# Reading the interface between a minibinder and a bacterial hemoglobin

Let's begin with the surface that the binder covered. It belonged to a hemoglobin from Methylophilaceae, and it was a patch of helices and loops where nonpolar side chains lay among polar and charged ones.

The target sequence: MKARWLWLSLLLCITACKTTHTQDASLYSRIGGKEVLYKISAQTLDIVATNPATKRSFDGIKMPALKQSLADFLCVKTGGDCVYEGETMKNSHADLHITTAEFELMVQALRDTLDANHIGTREKNELLKILAPMKRDVVAK

The starting minibinder, 92 residues long: DDEEEVERKRRRFRRILRRLVREGKLSPLIAFLALYFNFGPALEAIEAEKRRGLNGAAARARRRRLMRRALRAALDIFPDDDEELRELKRAV

Nothing was assayed; every structure and every effect on binding was a model's prediction.

The binder laid its second helix across this patch, with further contacts from the neighboring helices and loops. A script chose the replacements, and each mutant was built on, and compared with, the best design so far. I'll flag the target's residues as we go; all others are the binder's.

## 1. F32L and P41V

We start in helix 2, where Phe32 touched target His93, Ile98 and Val138, and Pro41 rested on target Phe73, Val76 and Tyr84. Predicted affinity was essentially unchanged, so the starting design stayed. Leu32 still reached target Ile98 and Val138, and Val41 traded target Tyr84 for Thr88. Apparently these nonpolar substitutes did comparable work.

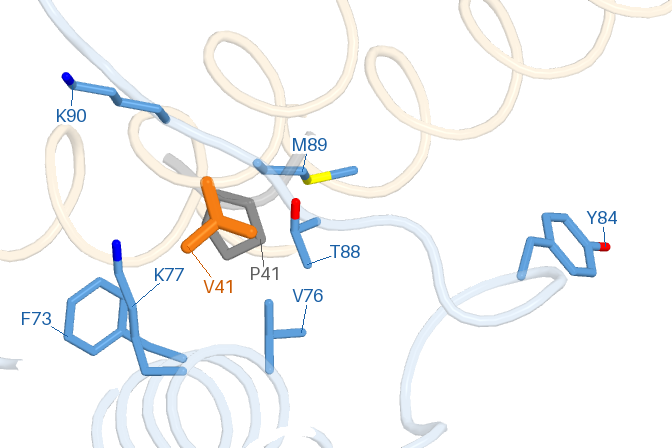
P41V beside target Phe73, Val76 and Tyr84, with the old side chain gray, the new one orange and target residues blue. In every panel, a dashed line is a polar contact in that particular model; the text goes by what most predictions agree on, which may be fewer bonds.

## 2. I30L and P41L

Here Pro41, seated on target Phe73, Val76 and Tyr84, changed along with Ile30, which met target Ser57, Phe58 and Ile61. Predicted affinity decreased sharply, and the binder could not be placed reliably. Leucine may have been the wrong shape at either site.

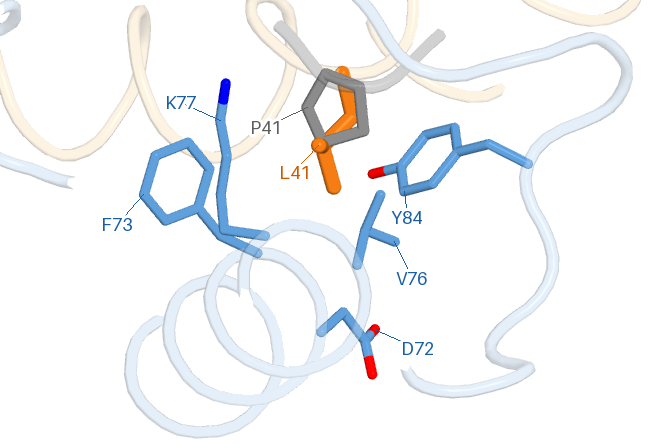
P41L near target Phe73, Val76 and Tyr84.

## 3. F37L and L66I

Phe37, midway along helix 2, lay against target Ser69, Leu70, Phe73 and Met106, while the binder's Leu66, in helix 3, touched target Tyr84. The pair was computed to be strongly favorable, and both replacements were carried forward. Leu37 gave up only target Met106, and Ile66 kept its partner. Perhaps the smaller leucine let the helix settle better, although neither replacement was tried alone.

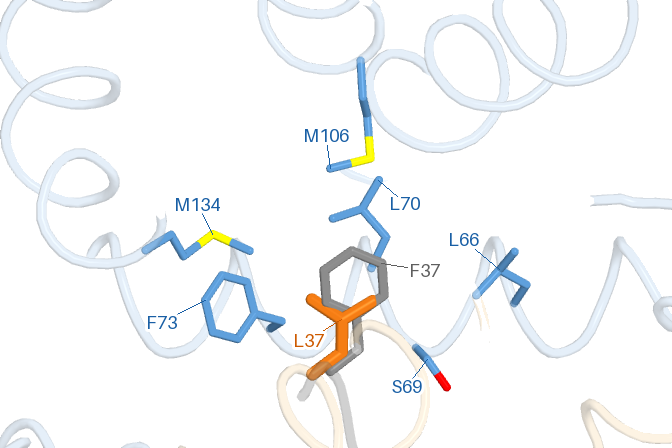
F37L among target Ser69, Leu70, Phe73 and Met106.

## 4. L29A and A31L

Now look at the start of helix 2, where Leu29 contacted target Phe58 and Ile98, and Ala31 faced target Leu96. This mutant was expected to reduce affinity greatly. Ala29 no longer reached target Phe58, and Leu31 found no additional partner. Lost packing at 29, crowding at 31, or both could have been responsible.

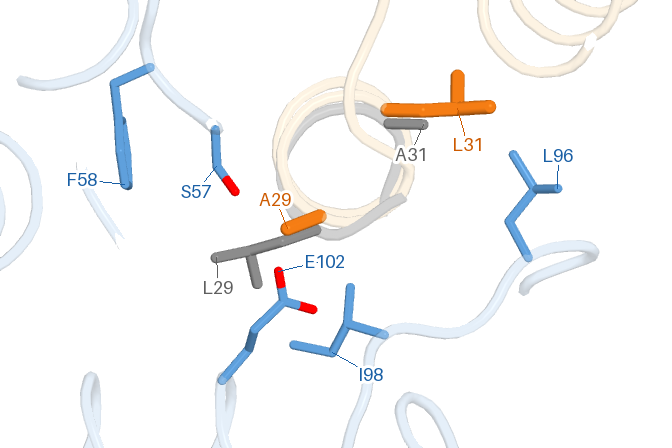
L29A and A31L with target Phe58, Leu96 and Ile98.

## 5. L29F and D76A

Leu29, against target Phe58 and Ile98, was next replaced alongside Asp76 of helix 3, which only grazed target Lys62 and Ala65. Predicted affinity increased, making this the best design so far. Phe29 packed against target Phe58, Glu102, Phe103 and Met106, while Ala76 stayed peripheral. An aromatic ring plausibly suited that largely nonpolar pocket, but removing the aspartate may also have contributed.

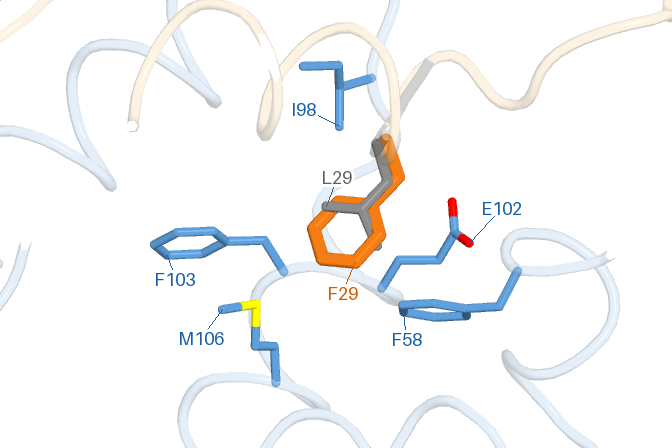
L29F with target Phe58, Glu102, Phe103 and Met106.

## 6. L33E and Y36I

In helix 2, Leu33 touched target Met106, and Tyr36 lay against target Phe73, Asn91 and Met134 while hydrogen-bonding to target Asp137. The combination was computed to be highly unfavorable, with no trustworthy arrangement of the complex. Burying a carboxylate is generally costly, and losing the aromatic ring may have compounded the problem.

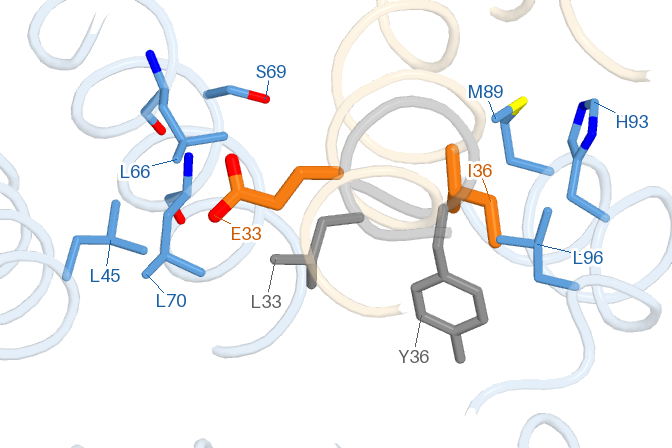
Y36I and L33E, shown with target Leu66, Leu70, Met89 and His93.

## 7. R18H and P79F

Arg18, in helix 1, formed a salt bridge with target Asp95, and Pro79, in the loop after helix 3, touched target Gly60. Predicted affinity held steady, and neither replacement was kept. His18 packed against target Asp95 and Leu96 without the bridge, while Phe79 extended to target Ile61 and Lys62. Either the effects cancelled or neither mattered much.

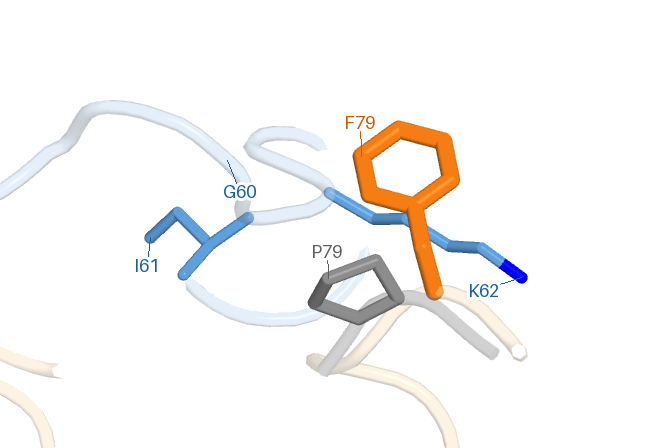
P79F alongside target Gly60, Ile61 and Lys62.

## 8. F78D and P79S

Stay with that loop, where Phe78 covered target Ile61 and Pro79 met target Gly60. There was a large decrease in predicted affinity, and the binder's position became uncertain. Aspartate was probably a poor partner for an isoleucine, and serine may have loosened the loop.

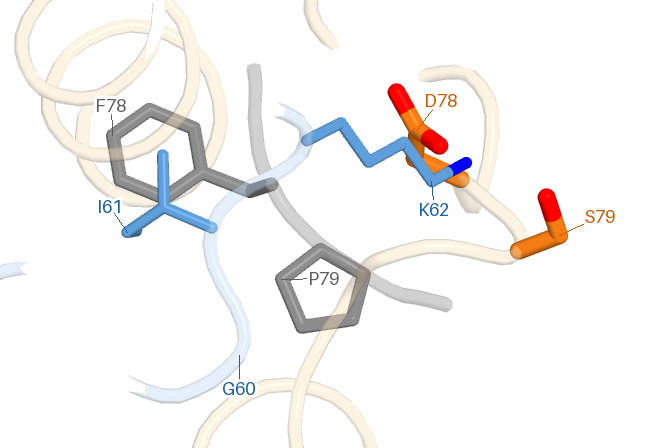
F78D and P79S, laid onto the earlier design's pose, near target Gly60, Ile61 and Lys62.

## 9. S27M and L43K

Ser27, just before helix 2, hydrogen-bonded to target Ser57, whereas Leu43, within the helix, merely brushed target Ser92. These replacements were expected to reduce affinity. Met27 kept the contact without the hydrogen bond, Lys43 found no lasting partner, and Glu44 lost its bond to the backbone of target Lys90. The missing polar interactions may explain the decline.

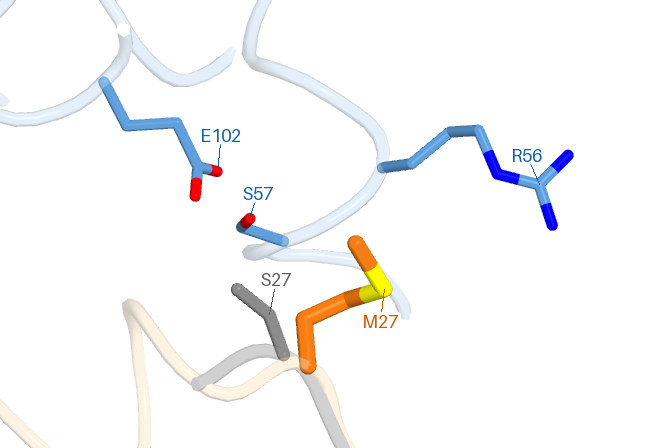
S27M near target Arg56, Ser57 and Glu102.

## 10. A42E, E44L and I77L

In helix 2, Ala42 sat against target Tyr84, and Glu44 hydrogen-bonded to the backbone of target Met89, Lys90 and Asn91. Ile77, in helix 3, touched target Ala65 and Leu66 and shared a backbone hydrogen bond with target Lys62. Predicted affinity decreased steeply, leaving no dependable structure to inspect. Leucine could not have made glutamate's side-chain bonds, and a larger, charged residue may not have fitted at 42.

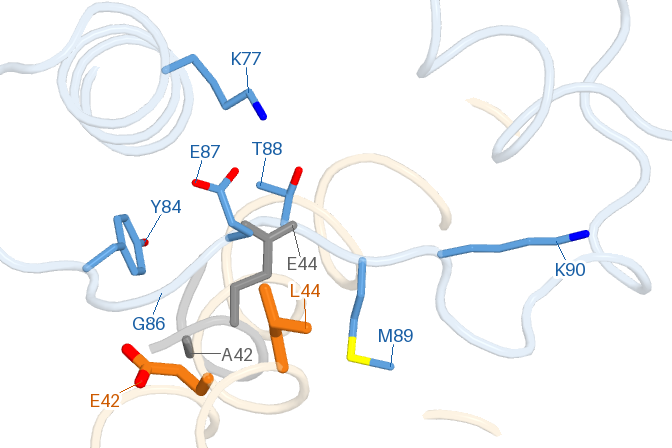
E44L and A42E with target Lys77, Tyr84, Met89 and Lys90.

## 11. F32R and I77L

By now Phe32 contacted target Ile98, Met134 and Val138, while Ile77 still met target Lys62, Ala65 and Leu66. The mutant was computed to be very unfavorable. Leu77 preserved the old contacts, and Arg32 even hydrogen-bonded to the backbone of target His93. I suspect the cost of placing a charge among target Leu96, Ile98 and Val138, though I77L cannot be cleared.

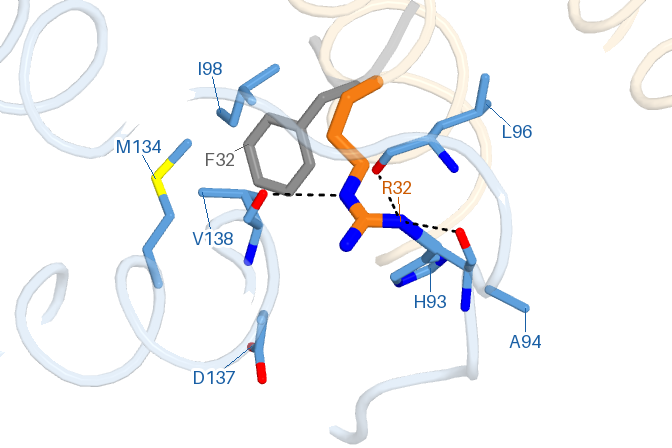
F32R among target His93, Leu96, Ile98 and Val138.

## 12. G40D and R52K

Farther along helix 2, Gly40 skimmed target Lys90 and Ser92, and Arg52 hardly reached target Glu87. The computed effect was neutral, so the best design so far stood. Asp40 formed a salt bridge with target Lys77, Lys52 had no regular partner, and Glu44 lost its bond to target Asn91. An added ion pair, it seems, need not bring a net gain.

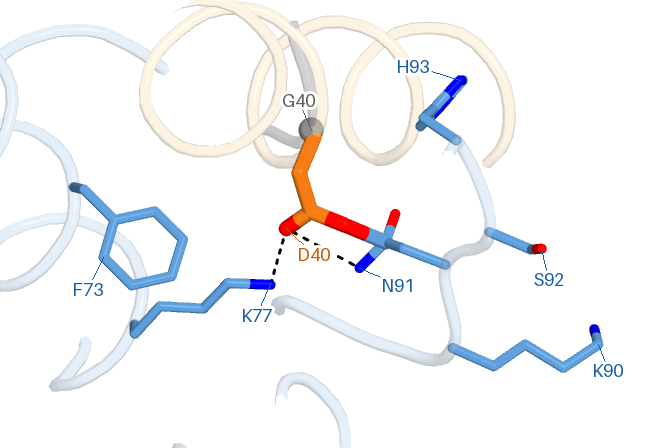
G40D near target Lys77, Lys90 and Ser92.

## 13. F29I and F32Y

Phe29 lay among target Phe58, Glu102, Phe103 and Met106, with Phe32 nearby on target Ile98, Met134 and Val138. Replacing both decreased predicted affinity. Ile29 touched only target Ile98 and Glu102. Notice also that Tyr32 gained a hydrogen bond to target Asp137 as Tyr36 lost its own. The new hydroxyl may simply have competed for that partner while packing at 29 suffered.

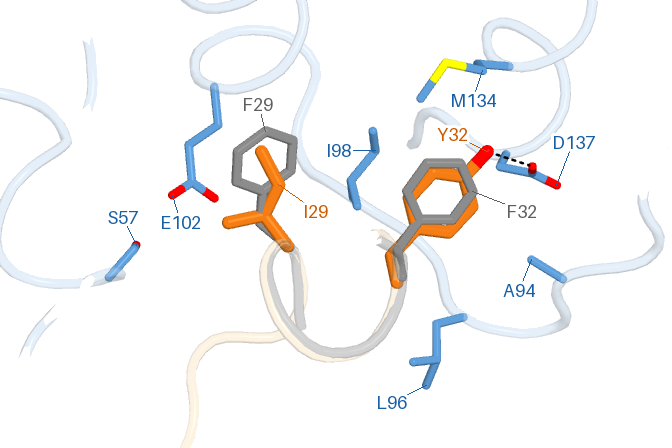
F32Y and F29I with target Ile98, Glu102, Met134 and Asp137.

## 14. L37I and A70V

Leu37 rested on target Ser69, Leu70 and Phe73, and Ala70, in helix 3, lightly touched target Tyr84. This pair was computed to be unfavorable. Ile37 kept the same partners, and Val70 packed against target Tyr84 while Ala45 lost that contact. The contacts offered no clear explanation, although beta-branched residues such as these tend to suit helices less well.

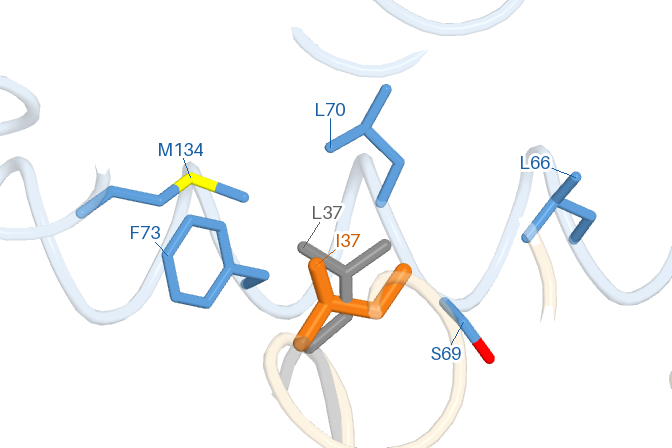
L37I beside target Ser69, Leu70 and Phe73.

## 15. Y36N and L37S

Tyr36 spanned target Phe73, Asn91, Met134 and Asp137, and its neighbor Leu37 covered target Ser69, Leu70 and Phe73. Together the replacements were expected to reduce affinity substantially. Asn36 scarcely reached the target, Ser37 lost target Leu70, and Leu33 came away from target Met106. Small polar side chains probably left this nonpolar surface poorly covered.

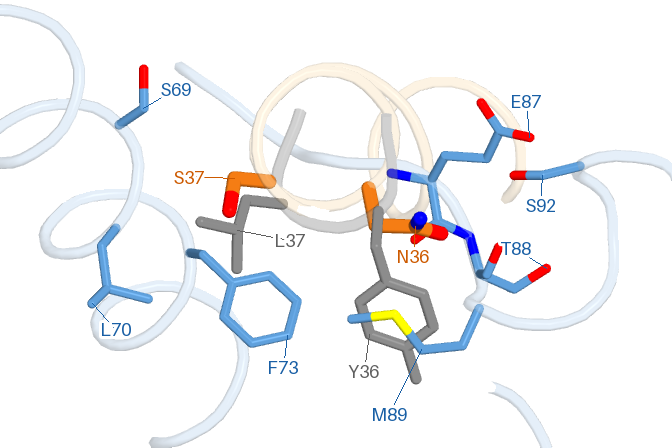
Y36N and L37S with target Ser69, Leu70, Phe73 and Ser92.

## 16. S27N and A31Y

We return to Ser27, hydrogen-bonded to target Ser57, and Ala31, next to target Leu96. Predicted affinity decreased by a wide margin. Asn27 bonded to both target Ser57 and Glu102, but Tyr31 made no stable contact, and Glu44 lost its bonds to target Lys90 and Asn91. Bulk at 31 may have disturbed the helix's seating, which would also fit mutant 4.

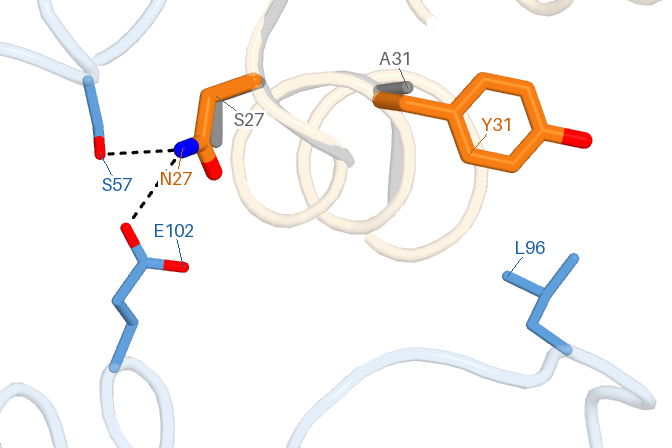
S27N and A31Y with target Ser57, Leu96 and Glu102.

## 17. F32W, L35Q and E44D

Along helix 2, Phe32 touched target Ile98, Met134 and Val138, Leu35 met target Leu96, and Glu44 held the target loop from Thr88 to Asn91. The mutant was expected to enhance affinity and became the best design so far. Trp32 packed against target Leu96, Ile98, Phe103 and Val138, while Gln35 made only glancing contact. Asp44 exchanged the backbone bonds for a salt bridge with target Lys77, and Asp80 gained one with target Lys62. Fuller packing and charge pairing may both have helped, but we cannot divide the credit.

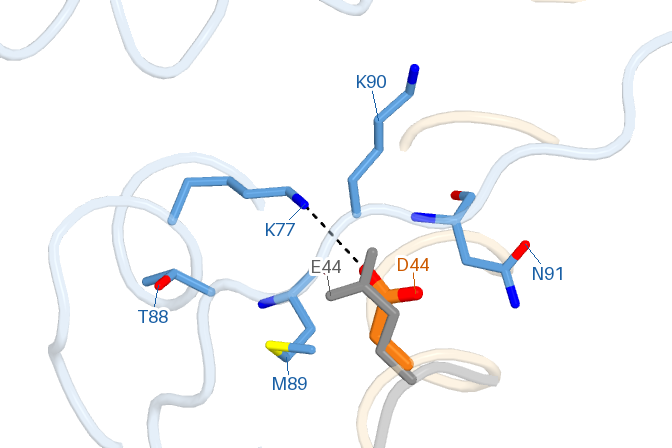
E44D near target Lys77, Lys90 and Asn91.

## 18. Y36F and A48I

Tyr36 lay on target Phe73 and Met134 and hydrogen-bonded to target Asp137, while Ala48, later in helix 2, had no consistent partner. Predicted affinity barely moved, and the mutant was set aside. Phe36 lost target Asp137 but retained the other packing, and Ile48 reached target Glu87 and Met89. The ring probably mattered more than its hydroxyl, unless Ile48 offset a loss.

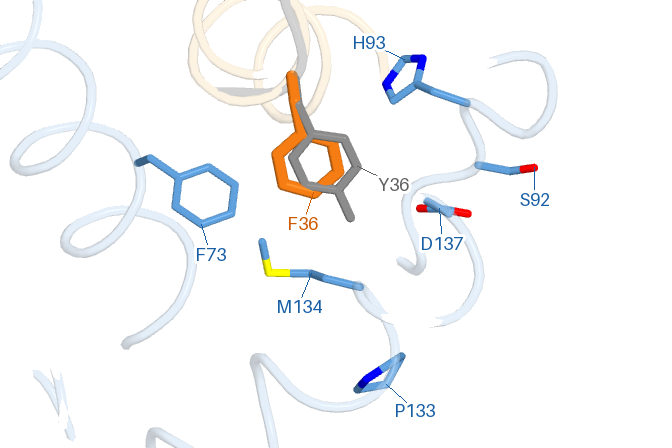
Y36F with target Phe73, Met134 and Asp137.

## 19. R18A, D44S and R69M

Each of these residues made a salt bridge: Arg18 with target Asp95, Asp44 with target Lys77, and Arg69, in helix 3, with target Asp72. The replacements were computed to be roughly neutral and were not adopted. The bridges vanished, although Ser44 touched target Met89 and hydrogen-bonded to the backbone of target Lys90. Those ion pairs may have contributed little, since water competes well for charged groups.

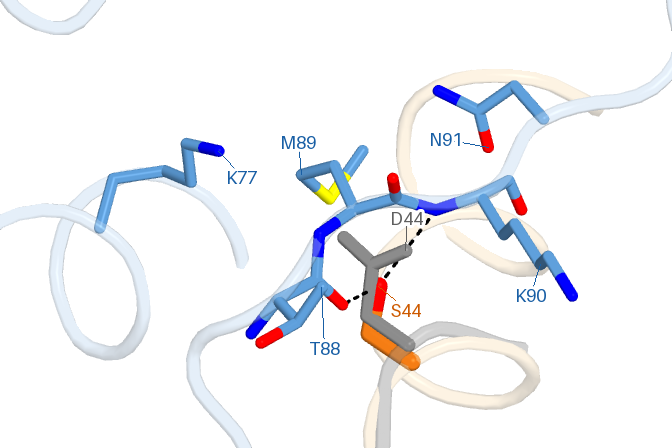
D44S near target Lys77, Met89 and Lys90.

## What this target wants from a binder

The best design overall was mutant 17, whose predicted affinity was far above that of the starting design and whose interface was modelled with confidence. It carried L29F, F32W, L35Q, F37L, E44D, L66I and D76A.

Its sequence: DDEEEVERKRRRFRRILRRLVREGKLSPFIAWLAQYLNFGPALDAIEAEKRRGLNGAAARARRRRIMRRALRAALAIFPDDDEELRELKRAV

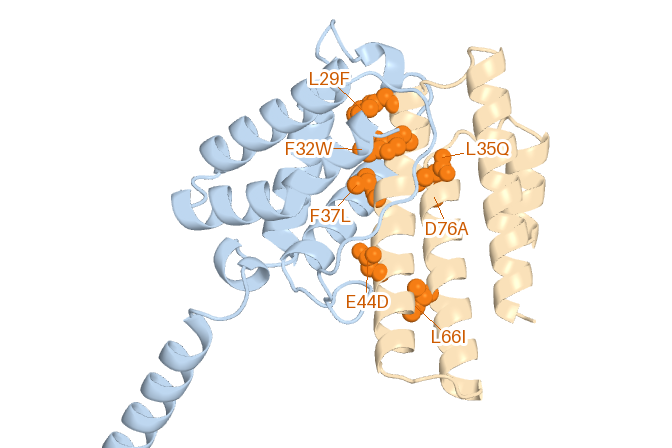
The whole final complex, with the target pale blue, the binder pale orange and the side chains that differ from the start as orange spheres.

So what should you take away? Replacements always came in groups, so each lesson is an inference. Above all, the predictions favored a well-fitted nonpolar face on helix 2. That meant phenylalanine at 29 against target Phe103 and Met106, tryptophan at 32 against target Ile98 and Val138, and leucine at 33. It also meant an aromatic ring at 36 over target Phe73 and Met134, and leucine at 37 beside target Leu70.

Around that core, the predictions favored keeping serine at 27, isoleucine at 30, alanine at 31 and 42, and a compact proline or valine at 41. Ile77 and Phe78 covered the target's stretch from Ile61 to Leu66, and position 44 accepted several polar side chains that could reach target Lys77 or the nearby loop backbone.

The predictions argued against charges at 32, 33 or 78, bulk at 31, and small polar residues at 36 and 37. Even swaps between leucine and isoleucine deserved caution. Salt bridges came and went with little computed effect, so what the predictions favored most consistently was close nonpolar packing.